Title: see below

# Side-chain swaps in a minibinder for a Variovorax DUF1488 family protein

An isoleucine on a strand of the target, a DUF1488 family protein from Variovorax, lay where two helices of an 85-residue minibinder met its surface. All structures and effects on binding described here were computed predictions, presumably reasonable, and none was measured.

Target sequence: MDFEGIYCFDTASVRLAVYPDGPQGARVVAQISEDTLHDGFGTREVGHRLLDVCKNNFRAIELAAVARYRTNKRQSVITLTLGDFTVHRSAQAANEAMRTTREDDAIAA

Starting binder sequence: SLSPEEVAEFKAFLKELLRKLEEAFIKDPGLVLDVFDKEAKKGSPLQRRRITPIAKEAKKDPNPTRAAIALIKDLQIVLAALEAQ

Predicted structure:
């Protein structure tokens, strides 16, 4: 899927589409403020250049939007805030570290 | 050259147009160009002269979603230029 996003000058935000259930599933729009993009991705870009920031970071944005979608699958517009990137990424890393098969193997031995 | 009143009217027209195009993008980006054609007819002759070439350029892209994105971006650039005056 090509990147499907616009910059909204009046609200200083990016709106972009994600497809949490794949291309044949729901189309969900994520909305991300310029301030959230600055704080979340460390960019100093403004305006239309934020679209490139979102393209370059689309996987993180998509994962955050999917996590929100899973809490309410009927959402068609999702506003993402800083916590959606920092907390989600940290929780996934911690969960992956805690699920290592090495600990399970050690216990079973 | 535009009077201050004509600038203010053009900014107001662009803001409302963009609001409707952005709403269409959320609902179905394939509708954005059709919404533009409908709403552009409500503009003054001066306003239509300034925005019609922008839509003509955007429509060169056969993909309607990419065309819609380009149209919104170019209209926002015009609005930003007006607000900087």
């Amino acid at each position: 899927m090509d990147f499907e996003g616009i910059y909204c000058f009046d609200t200083a935000s990016v709106r972009l589409a994600v497809y949490p259930d794949g291309p044949q599933g729901a189309r969900v729009v994520a909305q991300i403020s310029e301030d959230t993009l600055h704080d979340g991705f460390g960019t100093r870009e403004v305006g239309h250049r934020l679209l490139d920031v979102c393209k370059n970071n689309f996987r993180a944005i998509e994962l955050a939007a999917v996590a929100r979608y899973r809490t309410n699958k009927r959402q068609s517009v999702i506003t993402l805030t800083l916590g959606d990137f920092t907390v989600h990424r940290s929780a996934q890393a911690a969960n992956e570290a805690m699920r290592t098969t090495r600990e399970d193997d050690a216990i079973a031995a | 050259s535009l009077s201050p009143e004509e600038v203010a009217e053009f900014k107001a027209f662009l803001k409302e147009l963009l609001r409707k195009l952005e709403e269409a993008f959320i609902k179905d980006p394939g509708l954005v160009l059709d919404v533009f054609d409908k709403e552009a007819k409500k503009g003054s002759p001066l306003q239509r002269r300034r925005i019609t070439p922008i839509a003509k350029e955007a429509k060169k892209d056969p993909n309607p979603t990419r065309a819609a994105i380009a149209l919104i971006k170019d209209l926002q650039i015009v609005l930003a230029a007006l607000e900087a005056q």

That isoleucine, target Ile6, touched binder Glu22 and Phe25 from helix 1 and Ile69 and Ile72 from helix 4. Nearby, binder Arg66 formed a salt bridge with target Asp2. Each round compared one swap with the parent sequence, meaning the best design up to that point.

## Phe25Asn

Against the parent sequence, Phe25Asn was predicted to bind far more weakly. Binder Phe25 had rested on target Glu4, Gly5 and Ile6 and made a backbone hydrogen bond to target Arg27. The variant could not be placed reliably, plausibly because a small polar amide could not cover the strand as the flat ring had.

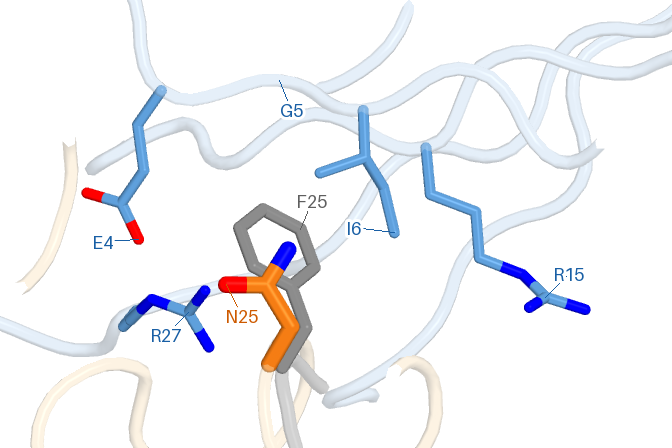
Phe25Asn laid onto the parent's pose, with the old side chain gray, the new one orange, and target Glu4, Gly5, Ile6, Arg15 and Arg27 blue. These views use one predicted model apiece and draw its polar contacts as dashes; some don't hold up in repeat predictions, and the text doesn't count them.

## Lys73Leu

The Lys73Leu variant bound the target far worse in the prediction. Binder Lys73, on helix 4, had lain against target His48, and with leucine no dependable binding arrangement emerged. The long reach of lysine, its charged tip, or both may have mattered.

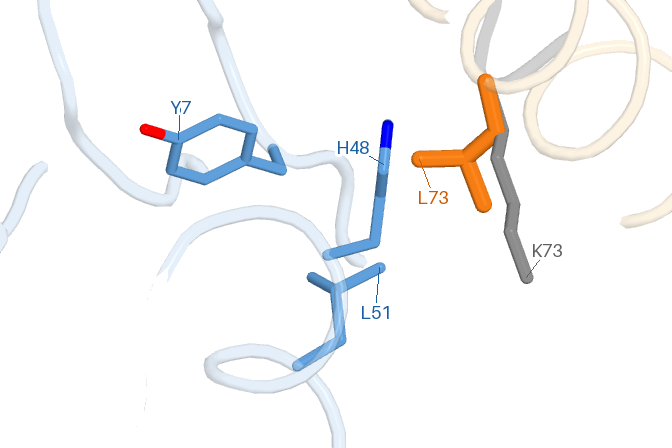
Lys73Leu laid onto the parent's pose, near target Tyr7, His48 and Leu51.

## Phe25Lys

Phe25Lys produced much weaker predicted binding. With the ring gone from target Glu4, Gly5 and Ile6, the binder's position again became uncertain. Lysine is longer than asparagine but fared similarly, suggesting that this patch called for a broad nonpolar face.

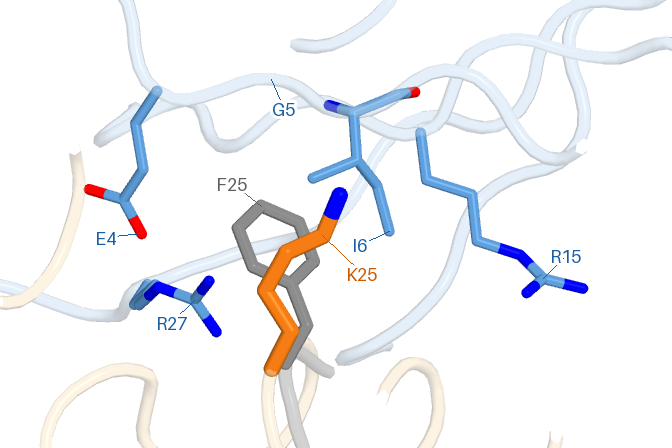
Phe25Lys superimposed on the parent's pose, with target Glu4, Gly5, Ile6, Arg15 and Arg27.

## Lys27Ala

Carrying Lys27Ala, the binder formed a stronger modelled interaction than the parent sequence did. This helix 1 position only grazed target Arg27 with either side chain, so direct contacts did not explain the gain. Removing a positive charge near the arginine may have eased repulsion. The swap was carried forward.

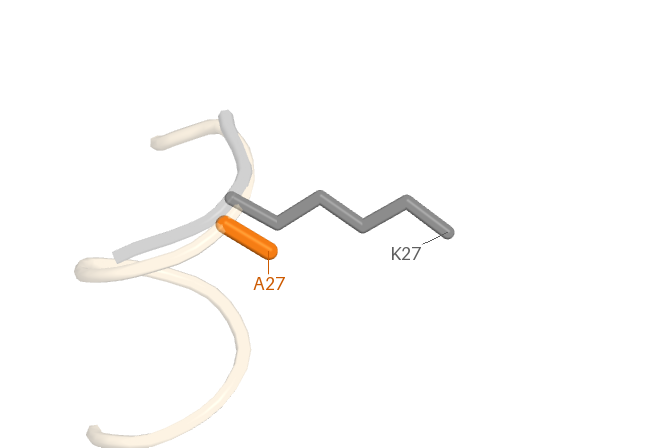
Lys27Ala on the binder, with no target residue close enough to be drawn.

## Thr65Glu

Following Thr65Glu, the binder was predicted to bind far more weakly. Binder Thr65, on helix 4, had sat against target Glu4, and the swap brought a second negative charge close to that residue. Repulsion between the carboxylates was the likely cost, and threonine stayed.

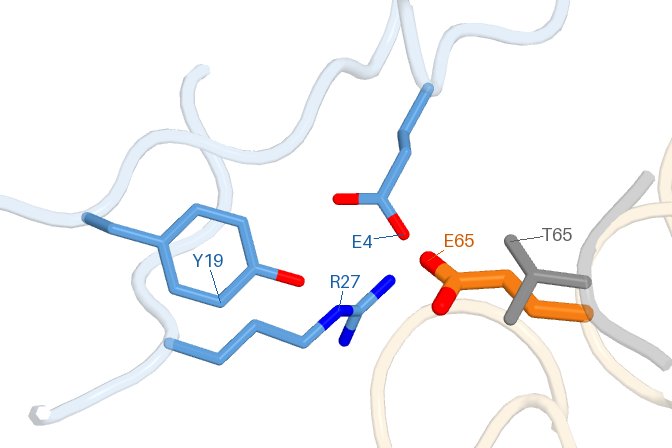
Thr65Glu beside target Glu4, Tyr19 and Arg27.

## Leu46Glu

When Leu46Glu was applied, binding was expected to persist essentially unchanged. Neither side chain at this helix 3 position kept a steady hold on the target, which probably explained why an added charge was tolerated here. The parent sequence kept leucine.

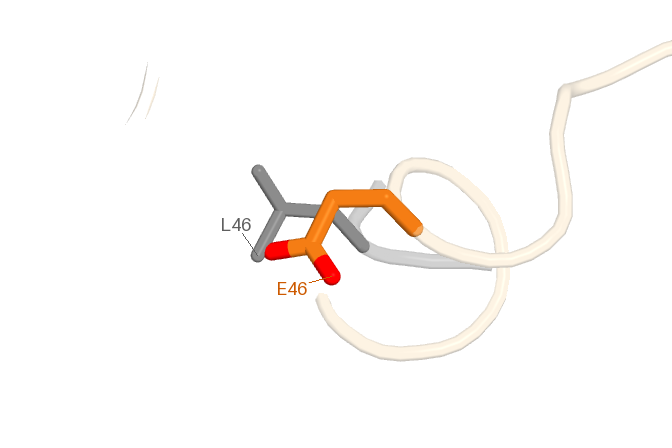
Leu46Glu on the binder, with no target residue within drawing distance.

## Ile26Thr

Compared with the parent sequence, Ile26Thr was stronger in predicted binding. Binder Ile26, on helix 1, had leaned on target Arg15 and Val29. Threonine traded that packing for a hydrogen bond to Arg15 and preserved the backbone hydrogen bond to target Arg27. A small hydroxyl-bearing side chain apparently suited the arginine better than hydrocarbon did. The swap joined Lys27Ala in the parent sequence.

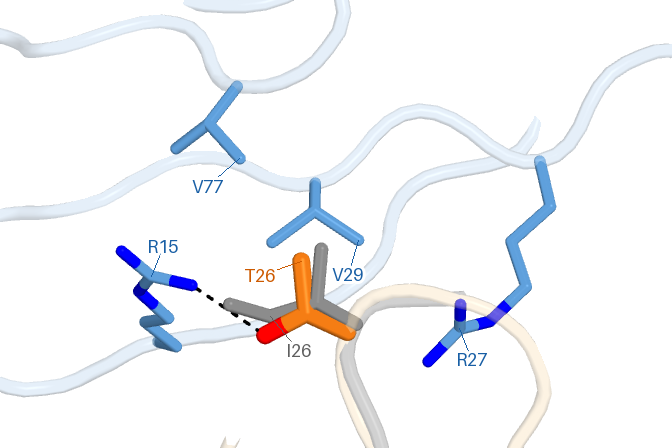
Ile26Thr among target Arg15, Arg27, Val29 and Val77.

## Thr26Tyr

The Thr26Tyr variant was computed to bind the target far worse. Tyrosine kept the backbone bond to target Arg27, reached target Val29, Ser76 and Val77, and hydrogen-bonded to the Ser76 backbone, but it lost the bond to target Arg15. The new contacts seemingly could not offset that loss or the cost of fitting a bulky ring, and threonine remained.

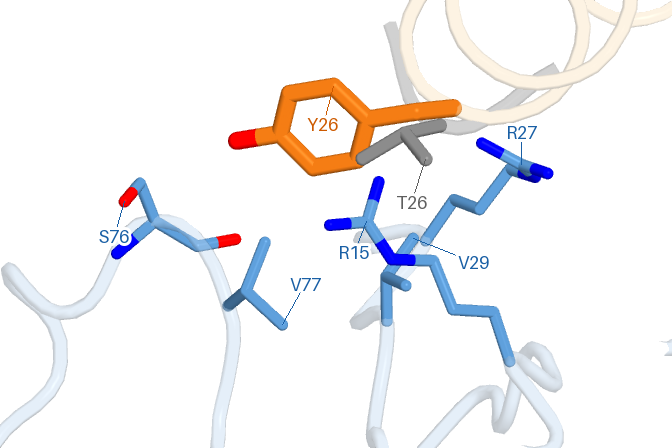
Thr26Tyr with target Arg15, Arg27, Val29, Ser76 and Val77.

## Leu79Gly

Leu79Gly left predicted binding about the same. Binder Leu79, on helix 4, had touched target Phe9, whereas glycine made no lasting contact. That packing therefore appeared to contribute little, but removing it brought no advantage and the swap was not kept.

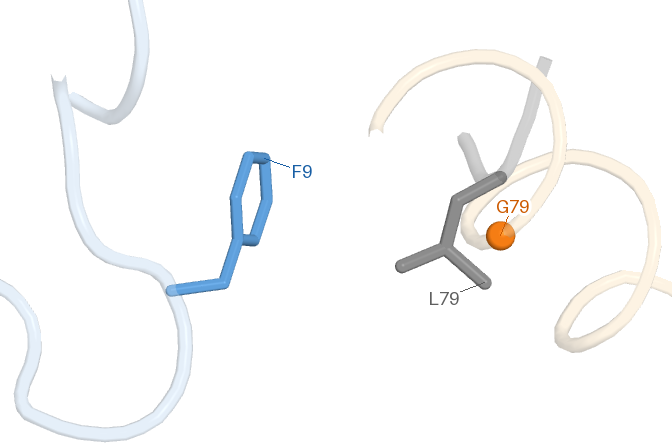
Leu79Gly next to target Phe9.

## Phe25Asn on the Lys27Ala+Ile26Thr background

With Phe25Asn, the modelled interaction was far weaker than that of the updated parent sequence. The phenylalanine had still covered target Glu4, Gly5 and Ile6, and without it the binder once more lacked a well-defined placement. The gains at neighbouring binder positions evidently had not made the ring dispensable.

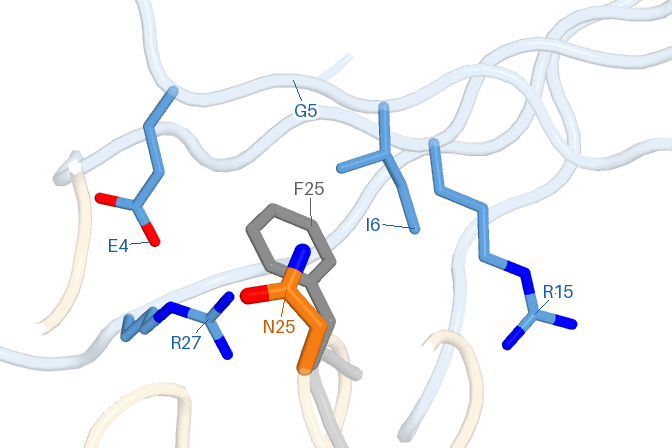
Phe25Asn laid onto the updated parent's pose, with target Glu4, Gly5, Ile6, Arg15 and Arg27.

## Ile69Thr

After Ile69Thr, the binder bound more weakly in the prediction. In this parent, binder Ile69 on helix 4 rested on target Glu4, while threonine touched target Ile6 instead. Binder Phe25 gained contact with target Arg15, and binder Lys73 with target His48, without making up the difference. The larger nonpolar side chain probably filled the space along the strand better, and it was retained.

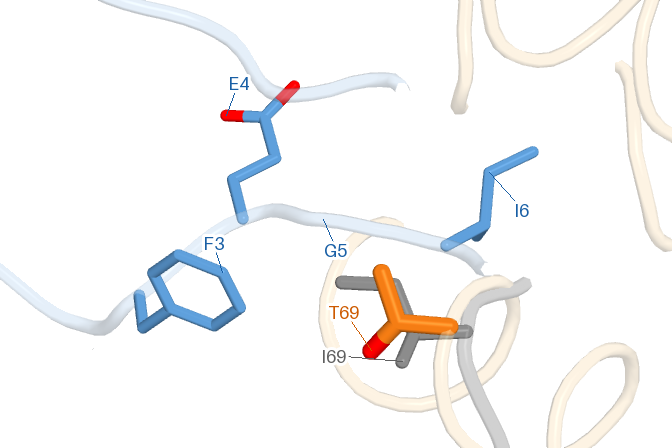
Ile69Thr alongside target Phe3, Glu4, Gly5 and Ile6.

## Glu22Leu

When Glu22Leu was introduced, the hold on the target was expected to weaken. Binder Glu22, on helix 1, had lain against target Ile6 and Cys8, close to the like charge of target Asp10. Leucine kept the packing and removed the charge, and binder Gln76 gained a hydrogen bond to the backbone of target Phe9. These seemingly favorable changes did not explain the decline. Glutamate stayed.

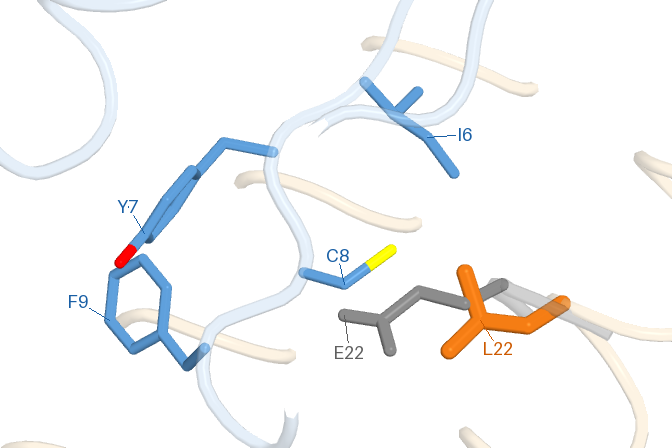
Glu22Leu facing target Ile6, Tyr7, Cys8 and Phe9.

## Pro29Tyr

Relative to the parent sequence, Pro29Tyr was far weaker in computed binding. Binder Pro29, on helix 2, had nestled against target Arg27, which the larger tyrosine hardly touched. Both the lost packing and the loss of proline's backbone rigidity may have contributed, and the swap was dropped.

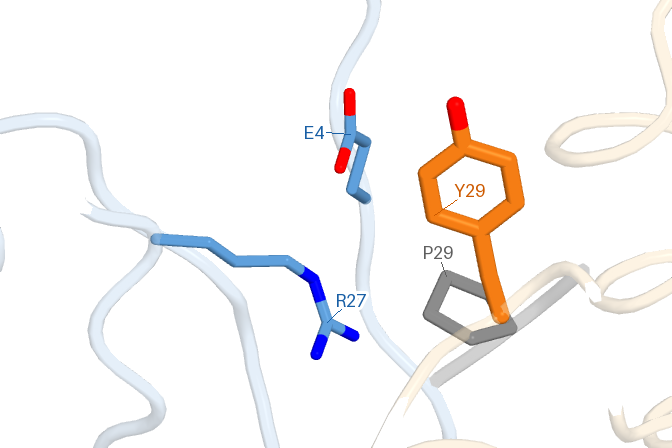
Pro29Tyr near target Glu4 and Arg27.

## Gln76Asn

The Gln76Asn variant was predicted to bind the target better. Both amides at this helix 4 position hydrogen-bonded to the backbone of target Tyr7. Elsewhere, binder Arg19 gained packing against target Phe9 and a salt bridge with target Asp10, and binder Phe25 reached target Arg15. Making the same bond with a shorter side chain may have let helix 1 settle closer. The parent sequence now carried Lys27Ala+Ile26Thr+Gln76Asn.

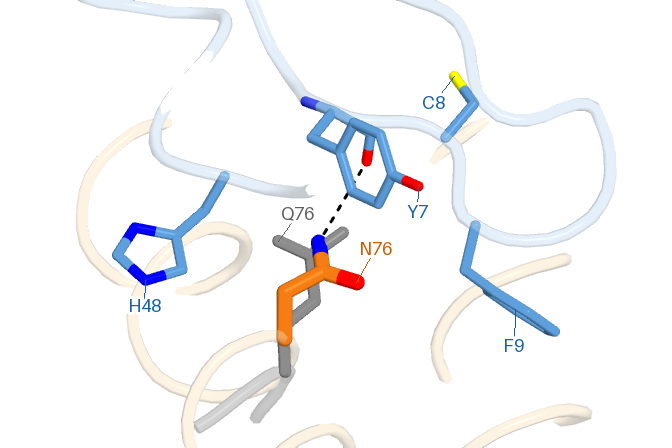
Gln76Asn with target Tyr7, Cys8, Phe9 and His48.

## Glu22Asp

Glu22Asp produced essentially unaltered predicted binding. The shorter acid still met target Ile6 and Cys8, and binder Arg19 added packing against target Asp10. The full length of glutamate thus seemed unnecessary, although the swap offered no gain and was not adopted.

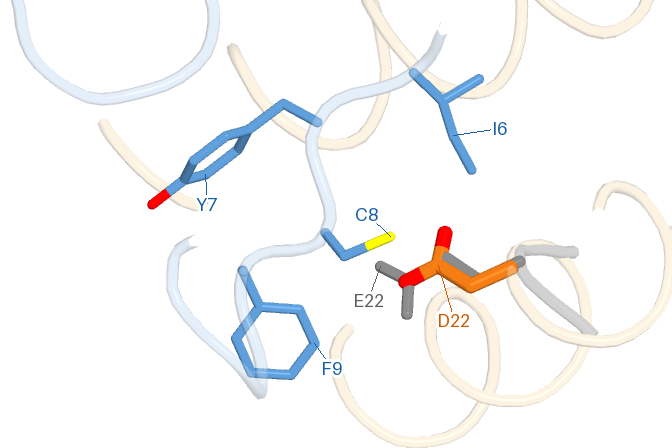
Glu22Asp opposite target Ile6, Tyr7, Cys8 and Phe9.

## Asp28Trp

Carrying Asp28Trp, the binder formed a modelled interaction that roughly matched that of the parent sequence. This binder loop position only brushed target Arg27 before and after, which probably explained why so large a change in size and charge mattered so little. Aspartate was kept.

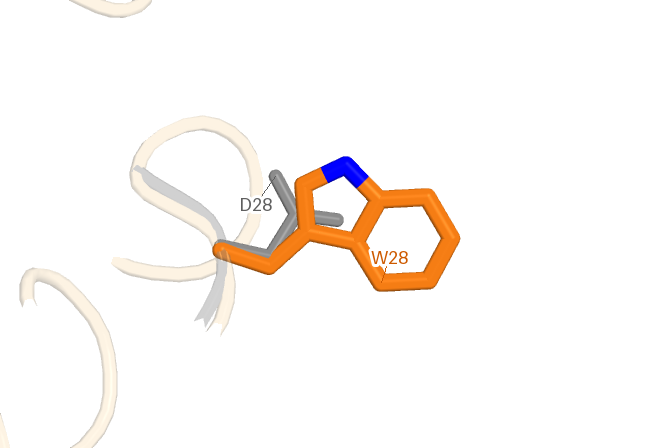
Asp28Trp on the binder, with no target residue near enough to appear.

## Glu22Met

Following Glu22Met, the binder was predicted to bind about as strongly as before. Methionine maintained contact with target Ile6 and Cys8 and extended to target Phe9, but was not carried forward. A negative charge therefore seemed optional here. Leucine's earlier penalty may have reflected its bulky branched shape or the different parent in which it was tried.

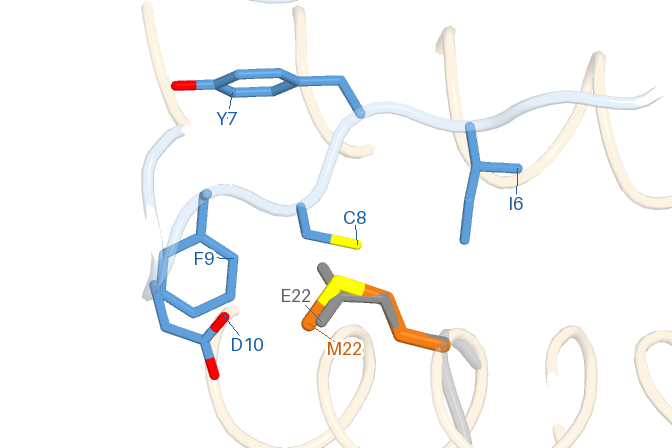
Glu22Met with target Ile6, Tyr7, Cys8, Phe9 and Asp10.

## Arg19Phe

With Arg19Phe applied, binding was expected to remain much the same. Binder Arg19, on helix 1, had touched target Phe9 and paired with target Asp10, while phenylalanine only skimmed both. Binder Glu22 gained a hydrogen bond to the Phe9 backbone but also came near the like charge of Asp10. Either the new bond compensated or the salt bridge had contributed little. Arginine stayed.

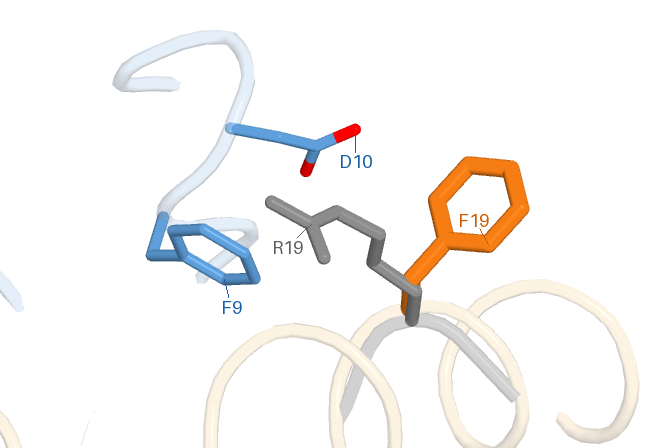
Arg19Phe beside target Phe9 and Asp10.

## Lys27Ala+Ile26Thr+Gln76Asn

The best design overall carried Lys27Ala+Ile26Thr+Gln76Asn. It was predicted to bind far better than the starting sequence, and its interface was modelled with confidence.

Final binder sequence: SLSPEEVAEFKAFLKELLRKLEEAFTADPGLVLDVFDKEAKKGSPLQRRRITPIAKEAKKDPNPTRAAIALIKDLNIVLAALEAQ

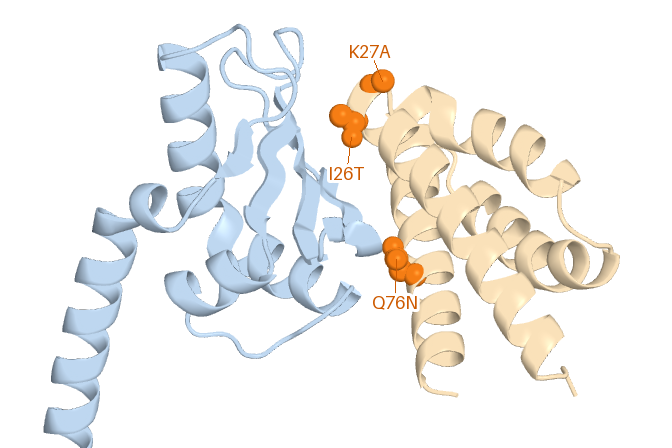
The whole final complex, with the target pale blue, the binder pale orange, and the side chains changed by Lys27Ala+Ile26Thr+Gln76Asn as orange spheres.

## What the predictions favored for this target

The predictions favored nonpolar cover over the target strand from Glu4 to Ile6, supplied by the ring of binder Phe25 and supported by binder Ile69. Around that patch, they preferred compact hydrogen-bonding side chains: binder Thr26 for target Arg15, and binder Asn76 for the backbone of target Tyr7. They also favored keeping binder Pro29 against target Arg27 and binder Lys73 against target His48 and Leu51, although only one alternative was tried at each. Neutral residues did better than like charges at binder position 65, beside target Glu4, and at binder position 27, near target Arg27.

The binder changes to avoid, by these predictions, were a polar or charged replacement for Phe25, a bulky ring at 26 or 29, an acid at 65, threonine at 69, and leucine at 22 or 73. Binder position 22 accepted aspartate or methionine, and positions 19, 28, 46 and 79 each tolerated the one swap tried. Added contacts alone did not ensure stronger predicted binding, which appeared to depend more on matching each side chain's size and polarity to the target surface it faced.